Fitting a nanobody to the helices of dihydroneopterin aldolase

The surface this nanobody covered was a helical patch on 7,8-dihydroneopterin aldolase from Moraxellaceae, an enzyme of folate biosynthesis. The patch mixed charged and polar side chains, including several glutamates, with greasy leucine and methionine. Nothing here was measured: every structure and every outcome was computed.

The target sequence: MDKVLIEGLRVNAVIGVFDWERQIEQPILIDIVMLVDTRAAAVSDDLNDAVNYALASEQITELTQSLQPQLLETLADRLAEMLLNNYPTVESVQVRVKKPLAVKSAQAVGIEIIRERHALLARSGK

The starting nanobody: QVQLQESGGGLVQAGSSLRLACAATGSISSIKISGWYRQAPGKQRGMVAIIWQEGNTFYADSVKGRFTISRDNAKNTVYLQMNSLKPEDTATYYCHARVREPGAGPGDYSNYWGQGTQVTVSS

Predicted structure:
Amino acid sequence: MDKVLIEGLRVNAVIGVFDWERQIEQPILIDIVMLVDTRAAAVSDDLNDAVNYALASEQITELTQSLQPQLLETLADRLAEMLLNNYPTVESVQVRVKKPLAVKSAQAVGIEIIRERHALLARSGK
Amino acid sequence: QVQLQESGGGLVQAGSSLRLACAATGSISSIKISGWYRQAPGKQRGMVAIIWQEGNTFYADSVKGRFTISRDNAKNTVYLQMNSLKPEDTATYYCHARVREPGAGPGDYSNYWGQGTQVTVSS
Repeated sequence: MDKVLIEGLRVNAVIGVFDWERQIEQPILIDIVMLVDTRAAAVSDDLNDAVNYALASEQITELTQSLQPQLLETLADRLAEMLLNNYPTVESVQVRVKKPLAVKSAQAVGIEIIRERHALLARSGK
Repeated sequence: QVQLQESGGGLVQAGSSLRLACAATGSISSIKISGWYRQAPGKQRGMVAIIWQEGNTFYADSVKGRFTISRDNAKNTVYLQMNSLKPEDTATYYCHARVREPGAGPGDYSNYWGQGTQVTVSS
């Protein structure tokens, strides 16, 4: 299945469990892979048939800044949910979120998750 | 500049419904995101629901399936329909708008808040 990519999206937002982290914005690096069939967009050359990655990047930025989550796990999970909800043709989304400043001796620390549409339906159907 | 005015709060019994309204004036074409936040005594202000300029929505888990955010572009008003209200929904509810100012990059938004409207849900 084809992939729509957002790589190296930099978002400054509040994240973390410590009191000092709640008072500042930190850079967060976000990488997205959306599994989707791109053939309709390729035929029509119409943005309405494509995943609008510019819009998706704005939505990712806004949700990240609105949530002010404590954990990267929470942020990644909510971003995946939002993308599956907002882009119905996407079957699966991979979300990688990293904190480049959290561990001085590392380039970054972070998590990477995968969420699939059918798993989202099972979660809401409980 | 954007000005926001909430209305529609009140005291209701558990299980009831309320509809909050947030009227926006000023540079309203620059609004990229609108939303509702709430703050209960002793808690941090938290996101309840947001609506992007494009019409997509996102909800906090605690209100999903019960609350609906919507926008009437003719009236420049964002609504929060709150059904099946619980005592845990008791809070001051704030309307919020995020505006991308000219020359701002991604992630550089101005934030505007309403003054808040009280919602109290009794058991």

Residues are numbered sequentially along each chain, with no antibody numbering scheme. In the starting model, the binder's CDR2 placed Trp52 and Asn56 against target Gln59, and Phe58 against target Leu63, Arg78, Glu81 and Met82. CDR1 and CDR3 gathered around target Glu62, while the framework added a hydrogen bond and salt bridges. Each trial made one mutation in the incumbent, the best design so far, and was judged against it.

Trial 1 made N56S in CDR2, which, per the model, probably impaired recognition of the target severely. Asn56 had hydrogen bonded to target Gln59 and rested against target Asn86. With serine, the model could not place the nanobody reliably. Serine can also form hydrogen bonds, but it may have been too short to span those two partners.

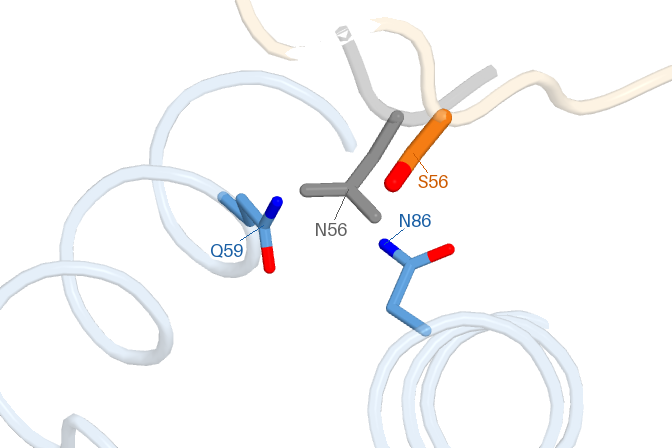
N56S beside target Gln59 and Asn86, with the old side chain in gray, the new one in orange and target residues in blue. These views use one predicted model apiece and draw its polar contacts as dashes; only those that persist from model to model count as bonds in the text.

In trial 2, there was reason to expect that Y109N in CDR3 made binding weaker. Tyr109 had lain against target Glu62 and hydrogen bonded to it, whereas the smaller asparagine found no lasting partner. The nanobody shifted, gaining contacts with target Ser66 and Leu67 but losing its packing on Leu63 and its salt bridges to Arg78 and Glu58.

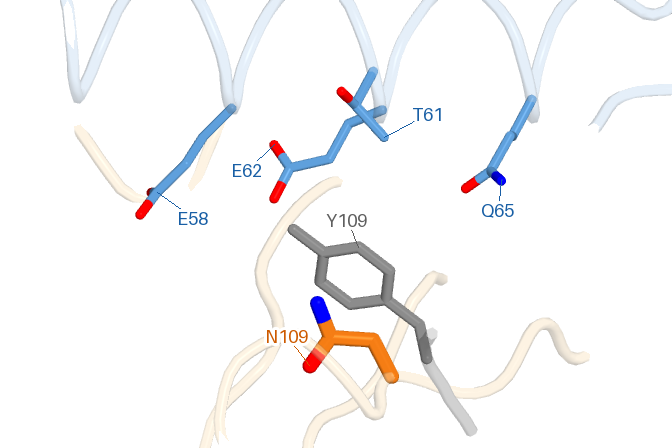
Y109N with target Glu58, Thr61, Glu62 and Gln65.

Variant Y109D, in trial 3, behaved in the model as a compromised binder. The tyrosine's contacts with target Glu62 vanished again, as did the salt bridge from binder Arg100 to target Glu58. Aspartate brought negative charge toward an acidic area, but since neutral asparagine also fell short, losing the tyrosine was the simpler explanation.

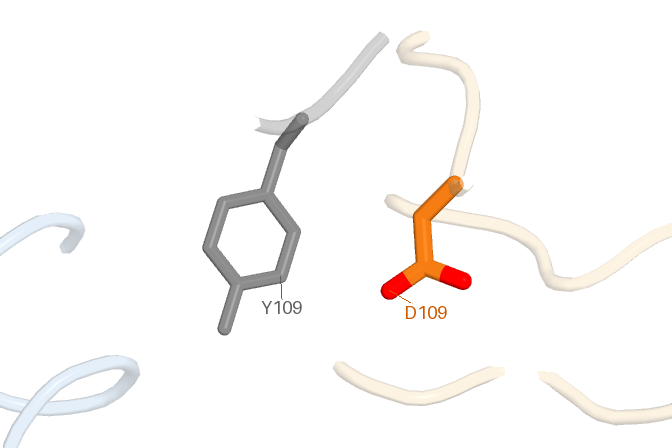
Y109D, with no target residue near enough to draw.

Basically, E54M in trial 4 pushed predicted binding downward. Glu54 in CDR2 had packed against target Leu55. Methionine might seem a natural partner for a leucine, yet it only grazed that residue, so the extra hydrophobicity apparently bought no useful packing.

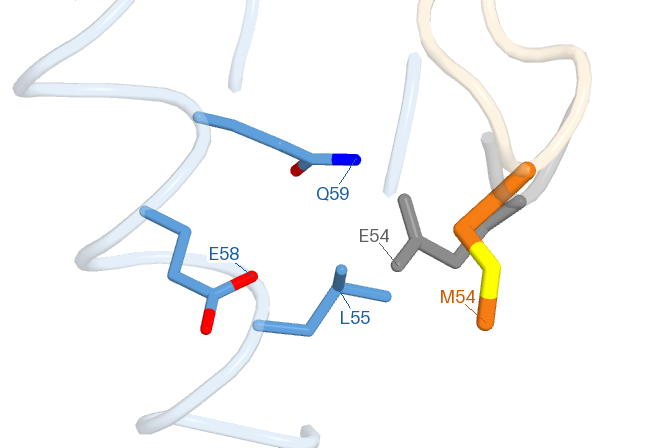
E54M with target Leu55, Glu58 and Gln59.

Trial 5 set W52D against the incumbent, and the predicted advantage went to the incumbent by a wide margin. Trp52 had leaned on target Gln59, and the aspartate variant had no dependable binding position. Trading a broad aromatic ring for a small charged group probably removed a surface that helped seat CDR2.

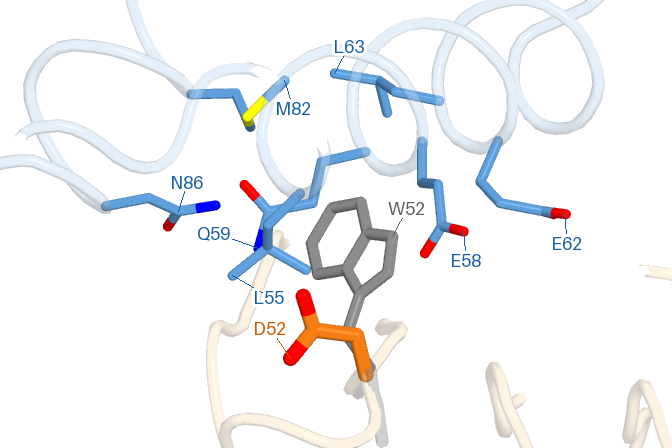
W52D among target residues including Gln59, Glu62, Leu63 and Met82.

Per the model, E54Y in trial 6 probably impaired recognition of the target. Tyrosine packed against target Leu55 just as glutamate had, so the contacts did not explain the decline. Glu54 stayed.

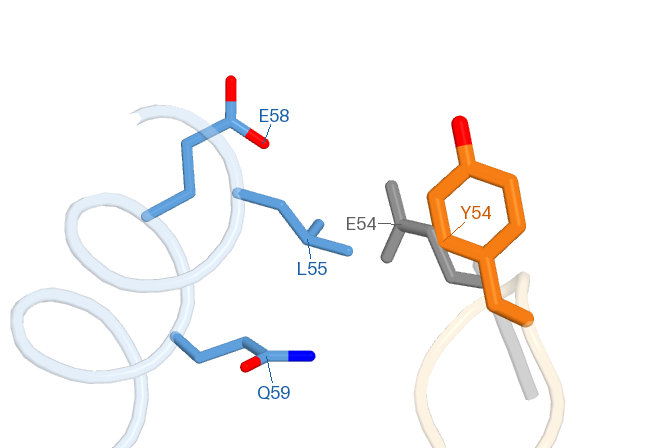
E54Y with target Leu55, Glu58 and Gln59.

Trial 7 gave reason to expect that W52Q made binding much weaker. Glutamine is neutral and longer than aspartate, but without the tryptophan against target Gln59 the model again found no convincing complex. That suggested the missing ring mattered more than the charge of its replacement.

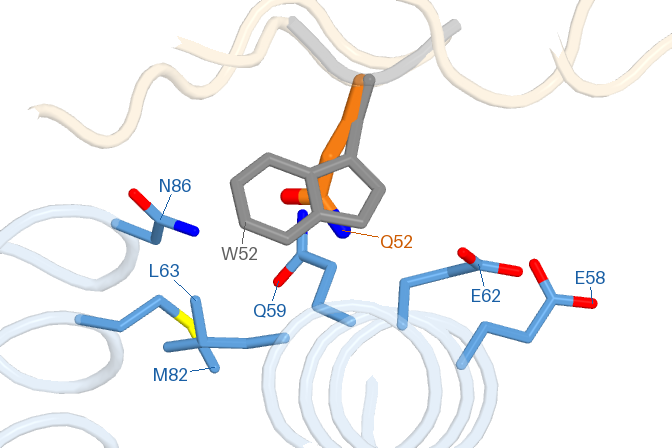
W52Q among target residues including Gln59, Glu62, Leu63 and Met82.

In trial 8, variant N56V behaved in the calculation as a badly compromised binder. Valine is close to asparagine in size, but its side chain cannot hydrogen bond to target Gln59, and the nanobody's placement became uncertain. Together with the serine result, this pointed to a need for both the reach and the polarity of the amide.

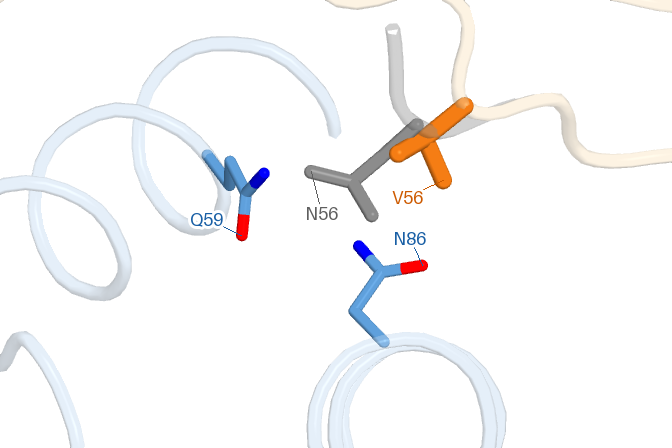
N56V with target Gln59 and Asn86.

P102V in trial 9 pushed predicted binding upward, and the variant became the incumbent. Neither proline nor valine at this CDR3 position held a steady contact with the target. Elsewhere, binder Ile50 gained packing against target Leu63 and Ser66, and binder Trp52 reached Leu63, while the salt bridge from binder Arg100 to target Glu58 was lost. Proline restricts the backbone, so removing it may have let the loop relax and CDR2 settle more closely.

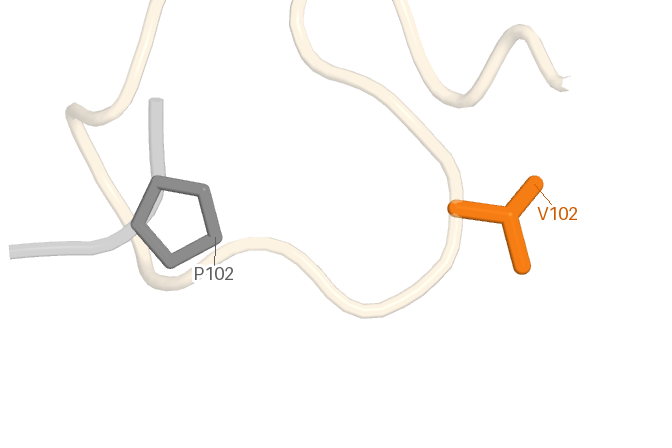
P102V, with no target residue near enough to draw.

Trial 10 compared I50Y with the new incumbent, and the computed advantage lay heavily with the incumbent. Ile50 had fitted against target Leu63 and Ser66, but with tyrosine no trustworthy arrangement emerged. The space probably suited a compact aliphatic side chain and could not take a long ring with a polar tip.

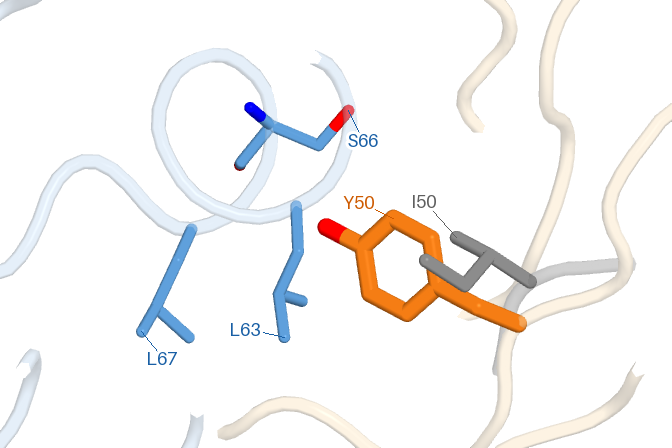
I50Y with target Leu63, Ser66 and Leu67.

According to the model, K32E in trial 11 probably did great harm to recognition of the target. In the incumbent, Lys32 of CDR1 lay along target Glu58 and Glu62 and formed a salt bridge with the latter. The variant could not be positioned with confidence, plausibly because reversing the charge turned attraction to those glutamates into repulsion.

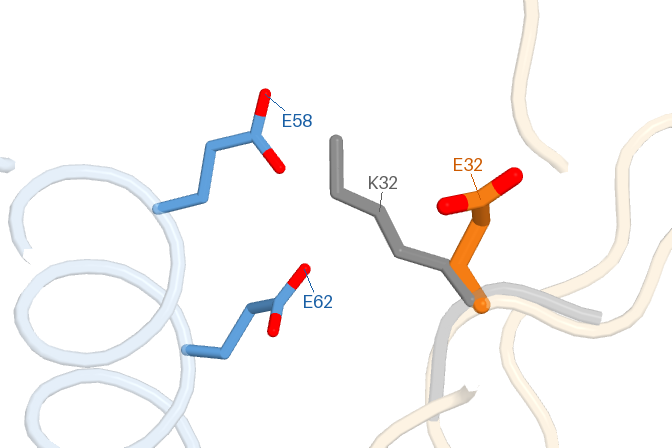
K32E with target Glu58 and Glu62.

In trial 12, there was reason to expect that R98K in CDR3 made binding stronger, and it was carried forward alongside P102V. Arg98 had hydrogen bonded to target Gln65, whereas lysine only brushed Gln65 and Glu62. These contacts did not account for the gain, though a slimmer side chain with the same charge may have been easier to accommodate.

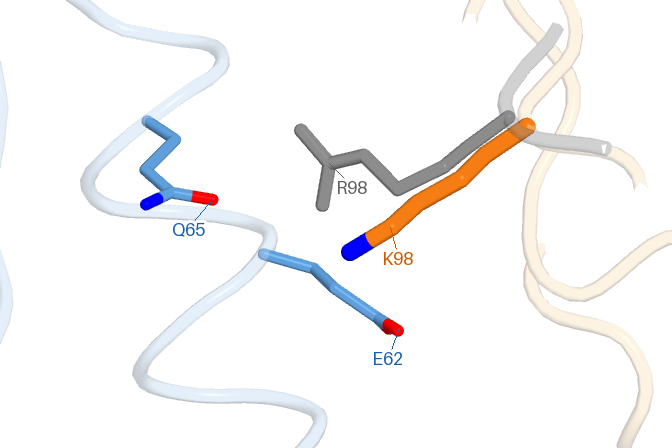
R98K with target Glu62 and Gln65.

Variant F58L, in trial 13, was modelled as a far poorer binder. Phe58 had touched target Leu63, Arg78, Glu81 and Met82, and leucine left the complex without a well-defined geometry. Being hydrophobic was apparently not enough, and covering all those side chains probably took the width of the flat ring.

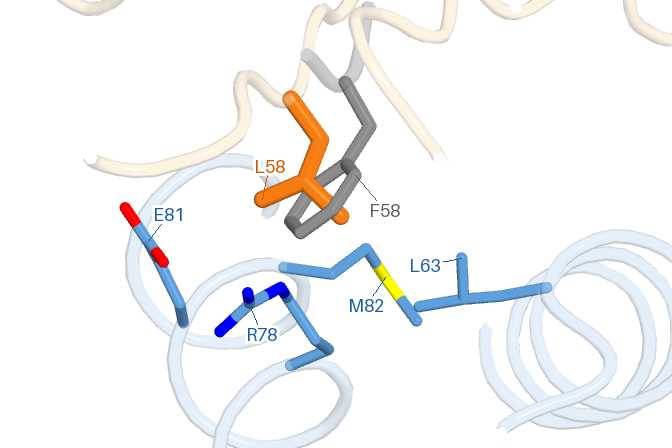
F58L with target Leu63, Arg78, Glu81 and Met82.

Basically, I33L in trial 14 pushed computed binding upward, and it joined P102V and R98K in the incumbent. By this stage Ile33 in CDR1 only skimmed target Glu62 and Ser66, while leucine packed properly against Glu62. The two are isomers, so moving the branch farther from the backbone probably gave a better match in shape.

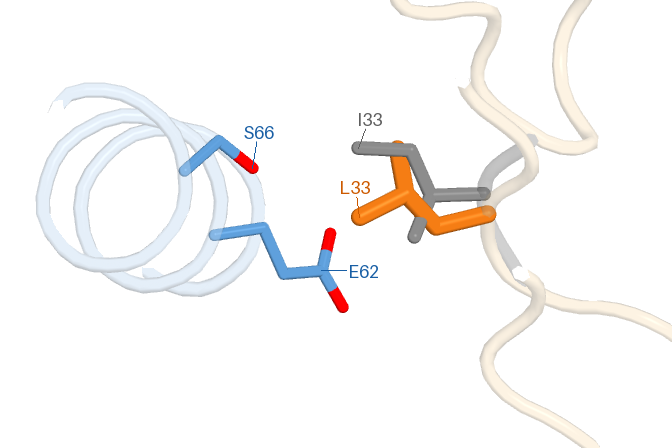
I33L with target Glu62 and Ser66.

Trial 15 put L33Q up against that design, with a large predicted advantage to the incumbent. Glutamine still lay against target Glu62, but packing was lost elsewhere: binder Gln44 on target Arg22, binder Ile50 on target Ser66, and binder Trp52 on target Leu63. A polar amide in place of leucine's hydrocarbon tip may have disturbed how the whole face sat.

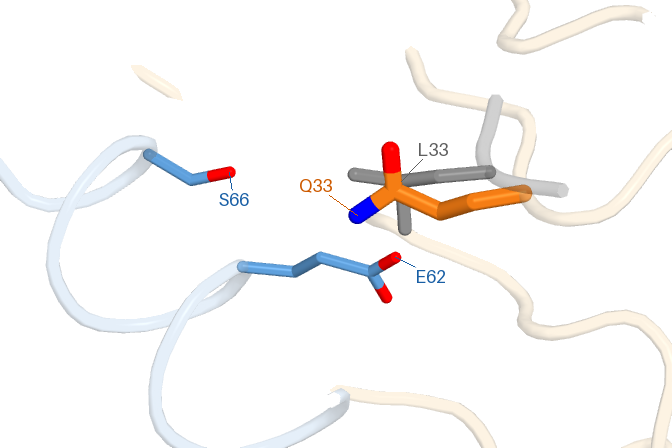
L33Q with target Glu62 and Ser66.

Per the model, N56L in trial 16 probably impaired recognition sharply. Leucine kept the packing against target Asn86 but gave up the hydrogen bond to Gln59, and another between binder Gln44 and target Arg22 also disappeared. Leucine roughly mimics asparagine's shape, which strengthened the inference that the amide itself mattered.

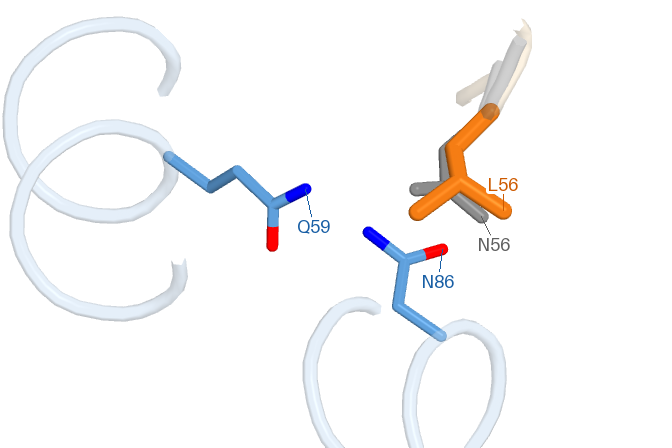
N56L with target Gln59 and Asn86.

Trial 17 gave reason to expect that V102A made binding neither stronger nor weaker, so the incumbent kept its valine. Neither side chain engaged the target consistently. The tie fitted the idea that the earlier gain at this position came from removing proline.

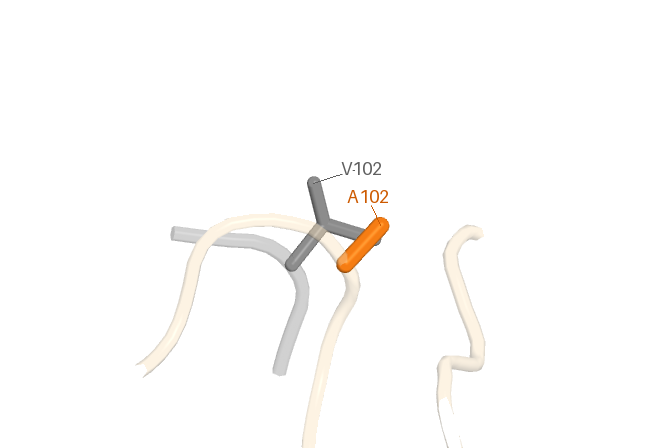
V102A, with no target residue near enough to draw.

The best design overall was the one from trial 14, carrying I33L, R98K and P102V. It was predicted to bind far better than the starting nanobody, and its interface was modelled with confidence.

Its sequence: QVQLQESGGGLVQAGSSLRLACAATGSISSIKLSGWYRQAPGKQRGMVAIIWQEGNTFYADSVKGRFTISRDNAKNTVYLQMNSLKPEDTATYYCHAKVREVGAGPGDYSNYWGQGTQVTVSS

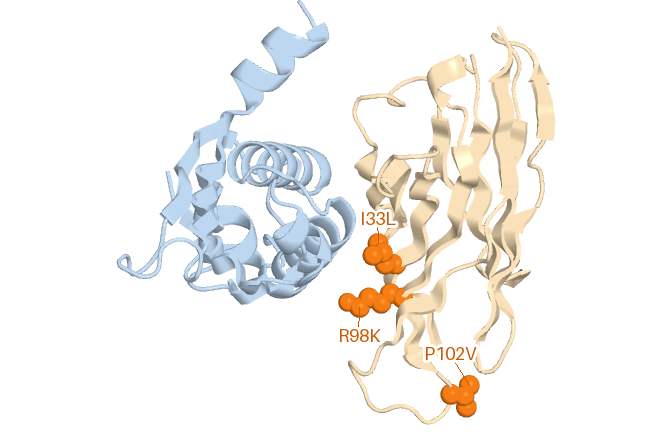
The final complex, with the target in pale blue, the binder in pale orange and the side chains changed by I33L, R98K and P102V as orange spheres.

On this target, the predictions favored a binder anchored by CDR2. That meant large aromatics at Trp52 and Phe58 over target Leu63 and Met82, a compact Ile50 against target Leu63 and Ser66, and the amide of Asn56 bonded to target Gln59. They also favored positive charge facing the acidic helix, where binder Lys32 and Lys98 ended up in salt bridges with target Glu58 and Glu62, respectively, and binder Leu33 packed against Glu62. At binder position 102, valine beat proline and alanine did about as well as valine.

The changes to avoid, by the same predictions, were shrinking either aromatic anchor, replacing Asn56, crowding position 50, making position 32 acidic or making position 33 polar. Swapping Tyr109 for a small polar residue, or Glu54 for a more hydrophobic one, carried a smaller but clear cost.